Student: A tryptophan sits among the helices of this site, with acidic residues nearby. The target is DNA mimic protein DMP19 C-terminal domain-containing protein, from bacteria, and the binder is an 89-residue minibinder.

Target: MANLYWTLVEPYWEVVSIYDGYDVFLAEFKKMPQVSQHLFATHWAQSEIRNGGIDQFFDNSTGVLAKEAVEGFKALGMLETAEILQQSMDILGTPYPQDRDERQERLSELPDPFFFEDVRFWELLDEEADGFHVAANRYASKAIN

Starting binder: MKMTRKQRIVMAFFLREAKKVKREARKNGSGILNLLYYNEETGEYFSIEIEVSPTARLSDLYEQFLIIIKDDYGDYNYYLYDYDYYYYY

Predicted complex (target, then binder):
Amino acid sequence: MANLYWTLVEPYWEVVSIYDGYDVFLAEFKKMPQVSQHLFATHWAQSEIRNGGIDQFFDNSTGVLAKEAVEGFKALGMLETAEILQQSMDILGTPYPQDRDERQERLSELPDPFFFEDVRFWELLDEEADGFHVAANRYASKAIN
Amino acid sequence: MKMTRKQRIVMAFFLREAKKVKREARKNGSGILNLLYYNEETGEYFSIEIEVSPTARLSDLYEQFLIIIKDDYGDYNYYLYDYDYYYYY
Repeated sequence: MANLYWTLVEPYWEVVSIYDGYDVFLAEFKKMPQVSQHLFATHWAQSEIRNGGIDQFFDNSTGVLAKEAVEGFKALGMLETAEILQQSMDILGTPYPQDRDERQERLSELPDPFFFEDVRFWELLDEEADGFHVAANRYASKAIN
Repeated sequence: MKMTRKQRIVMAFFLREAKKVKREARKNGSGILNLLYYNEETGEYFSIEIEVSPTARLSDLYEQFLIIIKDDYGDYNYYLYDYDYYYYY
């Protein structure tokens, strides 16, 4: 049972495009079962943020997932993680820019905006709700039963 | 972990520079981040080298740096430091 949540994400990984703009993403994303929506978005977010921080997540095409990742973390019971991500989105802009060029422009205007958020996010990914991996698998298990 | 103001500044600086090296490593291969610290209590200088590969996770680099700072300096409440960095590849 090492990666149960991935079984609910994997069928959609090559199908739901994050590379063709928010409207295309959203149309494809909404076709997934809600549980897969939450797991898809949170998997992308935690993977990107561990790799290069919140600014990388927003700078890359993955930034179309930000709102969906917030809802996903809430569904996983990771409320503090969701709140840090929402606060980070608010730093980038209100409303959060779904257009990648606009996100990149906003990021270029901010000097080191996310140091505290990155550190807190990584701590929460390890600790909140027994850690992301456990929380995601527990959520997936409930959805299958 | 509780951090002093000086420690937070050092960590924020580390993360900023690590992000730069990581971006360059994607273009040029691995980069090396050299950090030079000065311990105000002992008067000693010491340096830390961290290799940053194109695929390194930033959270892993943060943990590596945190462990080094914690293990090598005890109750490390303040440091004066300077730094150099360079890209070999």

Tutor: That tryptophan is the target's W122, and the binder's first two helices lie against it. The structures are computed rather than measured, as is every verdict on whether binding rises, falls or holds.

Student: Does K19F+A56F bind better or worse than the start?

Tutor: Worse; predicted binding drops. In the binder's first helix, K19 forms salt bridges with the target's D55 and D118, whereas F19 packs against G52, G53, D118 and W122. Binder loop position 56 only grazes the target either way, and the pose shifts. Losing the charge pairs may hurt, but neither change is isolated.

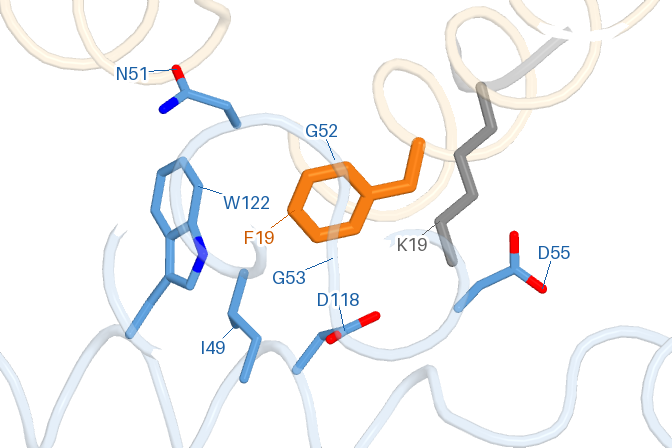
K19F near target G52, D55, D118 and W122, with the old side chain gray, the new one orange and target residues blue. In every panel, a dashed line is a polar contact in that particular model; the discussion ignores those that don't recur across predictions.

Student: Does K22L+S59D hold on as well as the start?

Tutor: Yes, and it is predicted to hold even better, so both changes carry forward. In the first helix, L22 gives up lysine's hydrogen bond to target N51. In the second, D59 keeps serine's backbone bond to target R50 and its packing on R50 and W122. The pose shifts, moving binder R57 away from the similarly positive R50. That relief may help, though neither change can take sole credit.

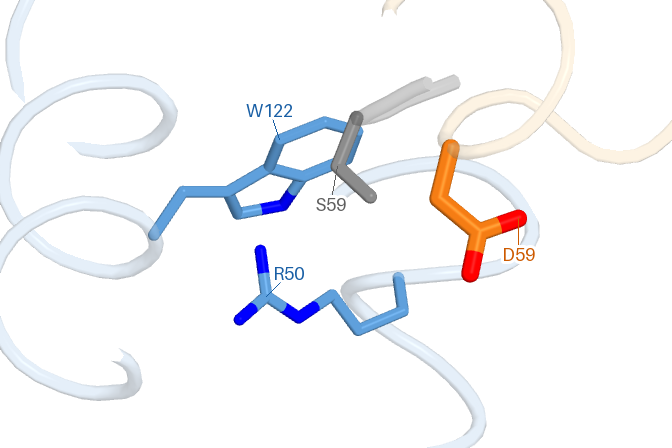
S59D beside target R50 and W122.

Student: Is R8Y+R57L a better binder than the best design so far?

Tutor: No, it is predicted to be poorer. R8, in the first helix, has a salt bridge to target E123. Tyrosine trades it for packing and a hydrogen bond at target F116, while loop position 57 still rests against target N51. Binder R26 also loses its bond to N51, so several losses could contribute.

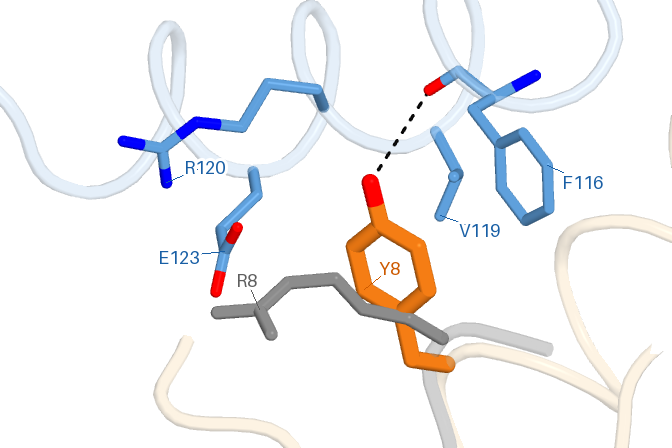
R8Y among target F116, V119, R120 and E123.

Student: Does L58T raise or lower binding?

Tutor: It lowers predicted binding. L58, in the second helix, packs against target G52 and W122 and bonds backbone to backbone with N51. Threonine replaces all that with a hydrogen bond to target Q56 as the pose shifts. It is probably too small and polar for this spot.

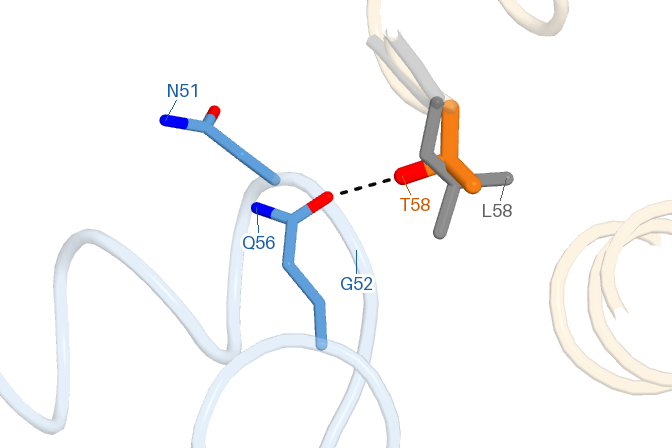
L58T near target N51, G52 and Q56, with the old binder laid onto the new pose.

Student: Does M11V+R16M still grip the target as well?

Tutor: Yes, about as well in the prediction, but it isn't kept. Both are in the first helix. V11 touches target V119 but no longer W122, and M16 keeps the packing on target D112 and F115 without arginine's salt bridge to D112. Those lost contacts seem dispensable.

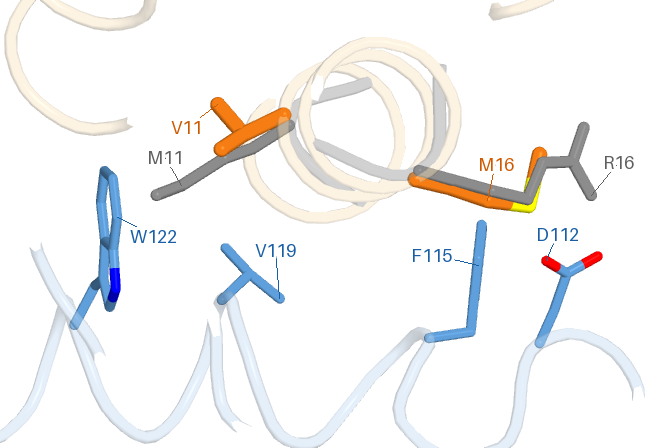
M11V+R16M with target D112, F115, V119 and W122.

Student: Is the K19N version the better binder?

Tutor: No, they are predicted to be on par, and K19 stays. Asparagine loses both salt bridges, still packs on target D55 and hydrogen-bonds to the backbone of G52. The pose is different, so a charge here may be unnecessary when the binder can sit another way.

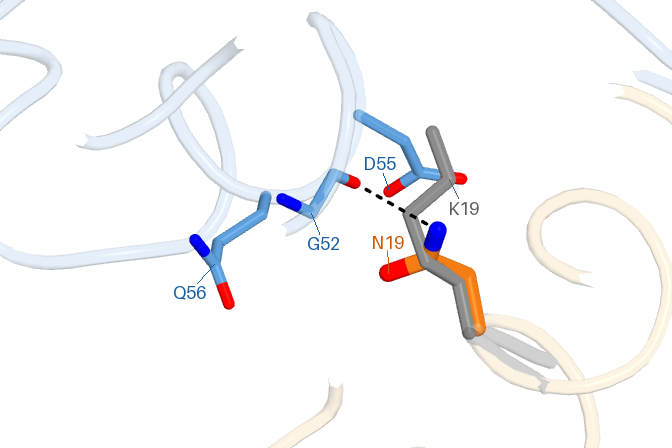
K19N near target G52, D55 and Q56, with the old binder laid onto the new pose.

Student: Is binding stronger or weaker with L58I?

Tutor: Far weaker, by prediction. Isoleucine keeps leucine's contacts and adds packing on target N51, so the contacts don't explain the drop. Like threonine, it branches right beside the backbone, which may suit this helix position poorly.

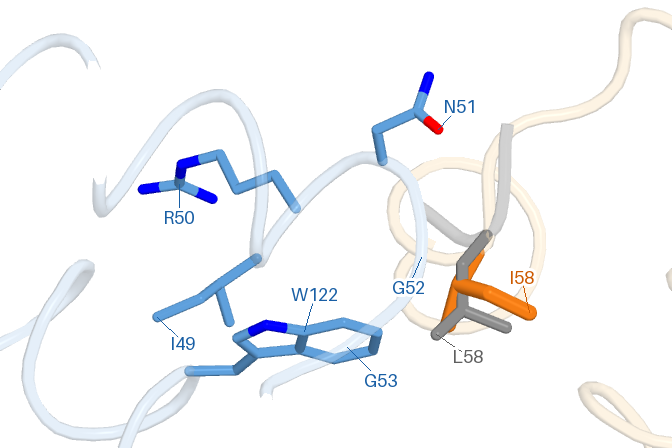
L58I among target N51, G52 and W122.

Student: Does F13Y hold on as well as before?

Tutor: Yes, predicted binding even improves, and it carries forward. F13, in the first helix, packs against target F115, while tyrosine only brushes it. Binder M3 and L15 also lose contacts, so the interface offers no clear explanation. The hydroxyl might suit a partly exposed position.

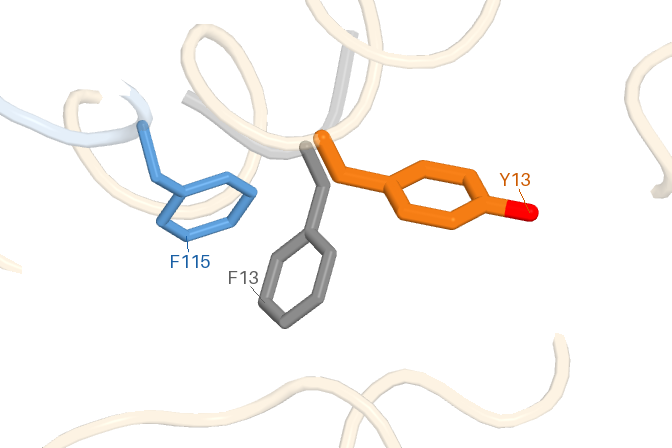
F13Y beside target F115.

Student: Does K19R beat the best design so far?

Tutor: No, it is predicted to be far poorer. Arginine keeps the salt bridge to target D118 and bonds to G52's backbone, but loses D55. Binder R8 loses its bridge to target E123, and binder R57 again approaches target R50. Since asparagine is tolerated, bulk may matter more than charge, which would also fit phenylalanine.

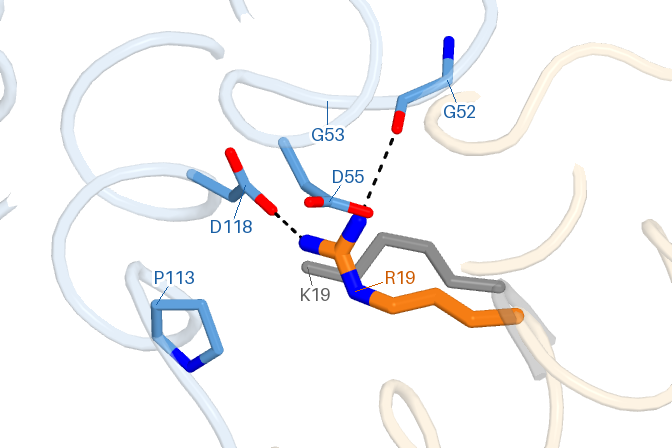
K19R among target G52, D55 and D118.

Student: Better or worse with Y88H?

Tutor: Worse; computed binding falls. Neither residue at this loop position near the binder's end touches the target steadily, so the contacts leave this unexplained.

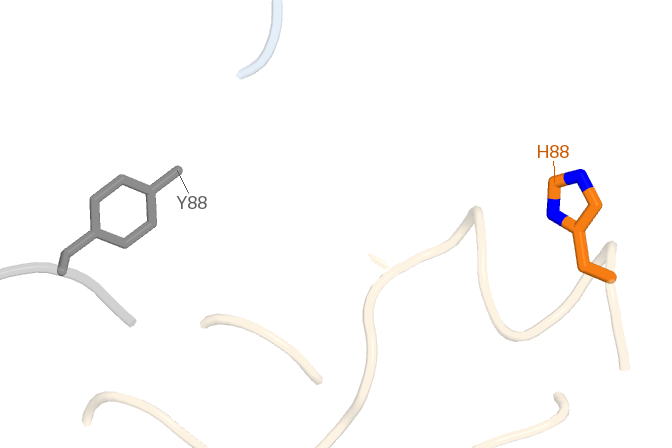
Y88H, with the old binder laid onto the new pose and no target residue close enough to draw.

Student: Does L58M keep its hold on the target?

Tutor: No, it is expected to hold less well. Methionine keeps the backbone bond to target N51 and packs on N51, G52 and W122. With threonine and isoleucine also falling short, I infer that leucine's particular shape matters beyond its greasiness.

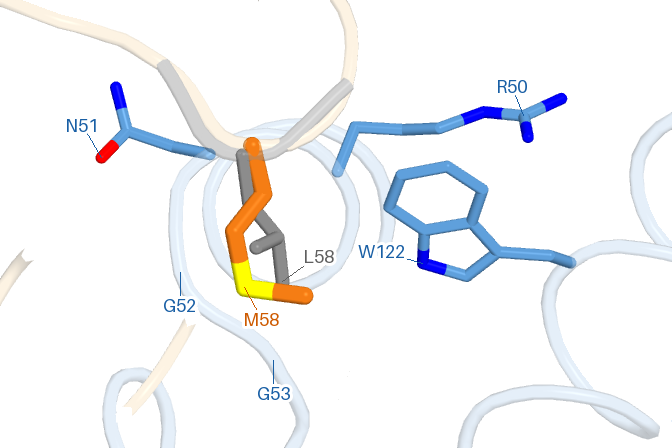
L58M among target N51, G52 and W122.

Student: Is M1H an improvement?

Tutor: No, the predictions are level, and M1 stays. Either side chain at the binder's tip only skims target E127, so there is probably little to gain or lose.

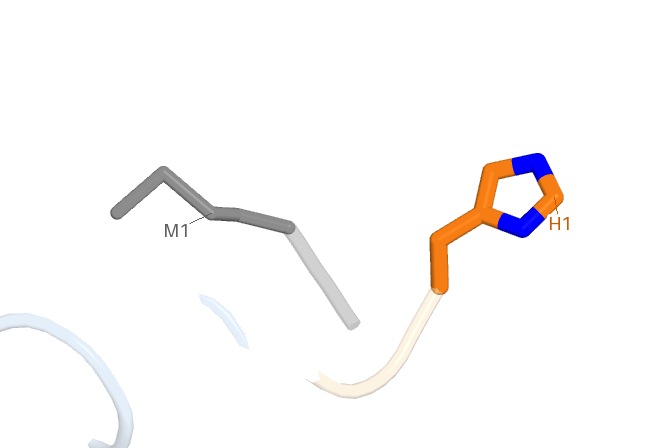
M1H, with the old binder laid onto the new pose and no target residue close enough to draw.

Student: Which way does D59T move binding?

Tutor: Sharply down, in the prediction. Threonine keeps aspartate's contacts with target R50 and W122 and adds a hydrogen bond to R50's backbone, like the original serine. But binder R57 again sits near R50, and binder M3, R8 and M11 lose packing. Aspartate's negative charge may be what suits this positive neighborhood.

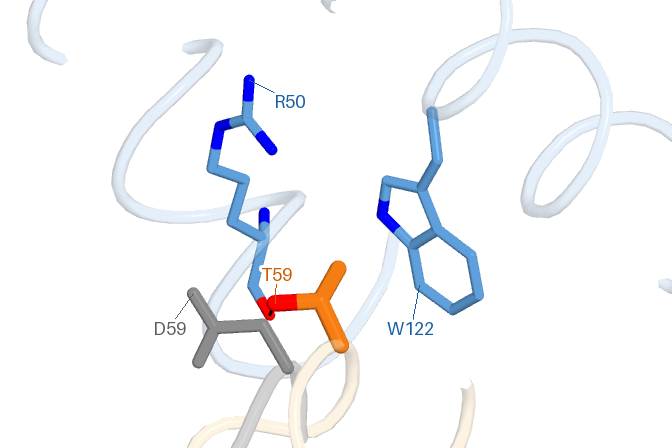
D59T beside target R50 and W122.

Student: Does L15F hold on as well as the best design so far?

Tutor: Yes, just as well by computation, though it isn't adopted. L15, in the first helix, packs on target W122. Phenylalanine also reaches target D118 and V119, but binder M11 loses touch with W122, so gains and losses may cancel.

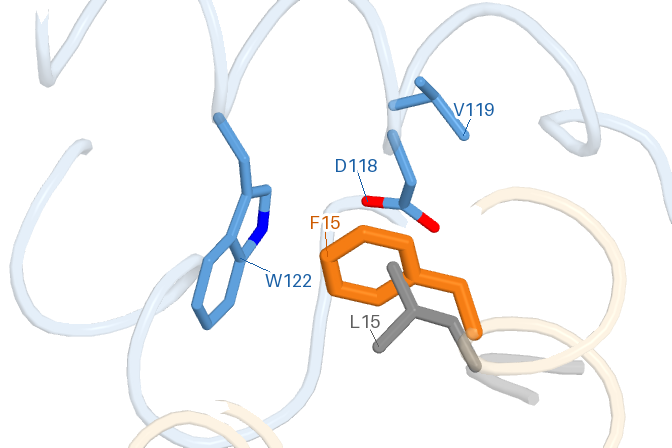
L15F against target D118, V119 and W122.

Student: Is the K2R version a better binder?

Tutor: No, it is modelled as a poorer one. K2, in the binder's opening loop, has no steady target contact, and R2 gains a backbone hydrogen bond to target E127. The added contact doesn't account for the decline.

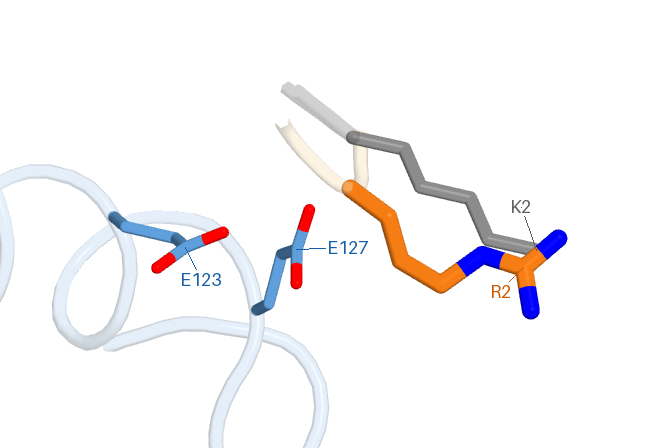
K2R near target E123 and E127.

Student: Does R26K bind better or worse?

Tutor: Much worse; predicted binding drops steeply. From the first helix, R26 hydrogen-bonds to target N51 and Q56, while lysine makes no lasting contact. The charge is unchanged, so arginine's reach and its several hydrogen-bond donors are probably what count.

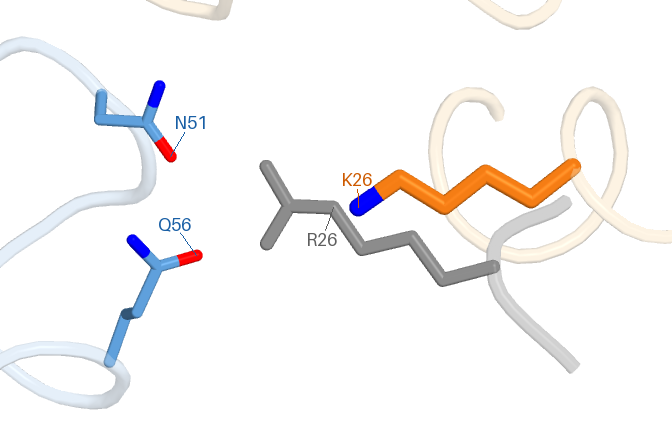
R26K near target N51 and Q56.

Student: Does M1Q+R8N hold on as well?

Tutor: No, its predicted hold is weaker. Q1 skims target E127 as methionine does. N8 still packs on target V119, but loses the salt bridge to E123 along with arginine's closeness to the positive R120. Both steps replacing R8 point to that bridge, though each includes a second change.

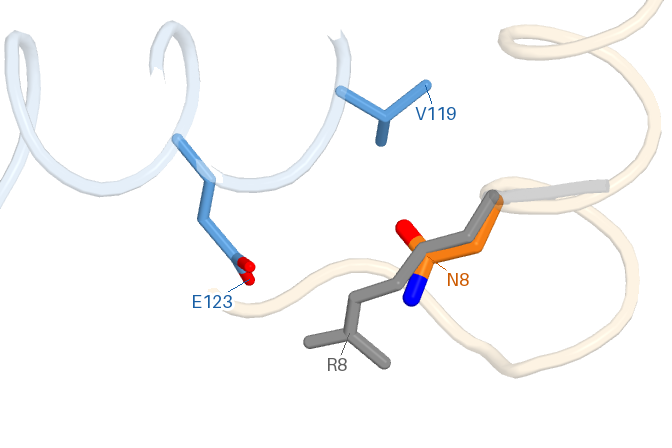
R8N near target V119 and E123.

Student: Which design comes out best overall?

Tutor: The one carrying F13Y+K22L+S59D. It is predicted to bind far better than the start, and its modelled interface is confident.

Final binder: MKMTRKQRIVMAYFLREAKKVLREARKNGSGILNLLYYNEETGEYFSIEIEVSPTARLDDLYEQFLIIIKDDYGDYNYYLYDYDYYYYY

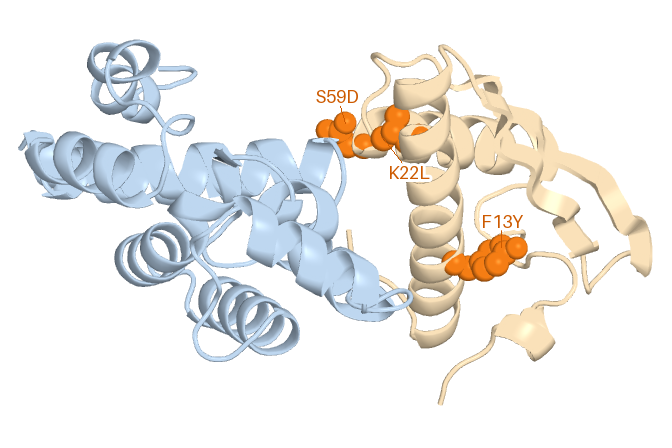
The final complex, with the target pale blue, the binder pale orange and side chains that differ from the start as orange spheres.

Student: So what does this target want from a binder?

Tutor: The predictions favor nonpolar side chains around target W122, supplied by binder M11, L15, L58 and Y62. Position 58 prefers leucine to every alternative tried, while 11 and 15 seem more forgiving. They also favor arginine at 26 for target N51 and Q56, aspartate at 59 beside target R50, and probably arginine at 8 for target E123. Tyrosine is preferred at 13, for unclear reasons. At 19, lysine pairs with target D55 and D118, though asparagine fares similarly in another pose.

They argue against bulky residues at 19, lysine at 26, threonine at 59 and, more tentatively, poses that bring binder R57 close to target R50. Extra contacts alone, or a swap to a similar residue, are no guarantee of better predicted binding.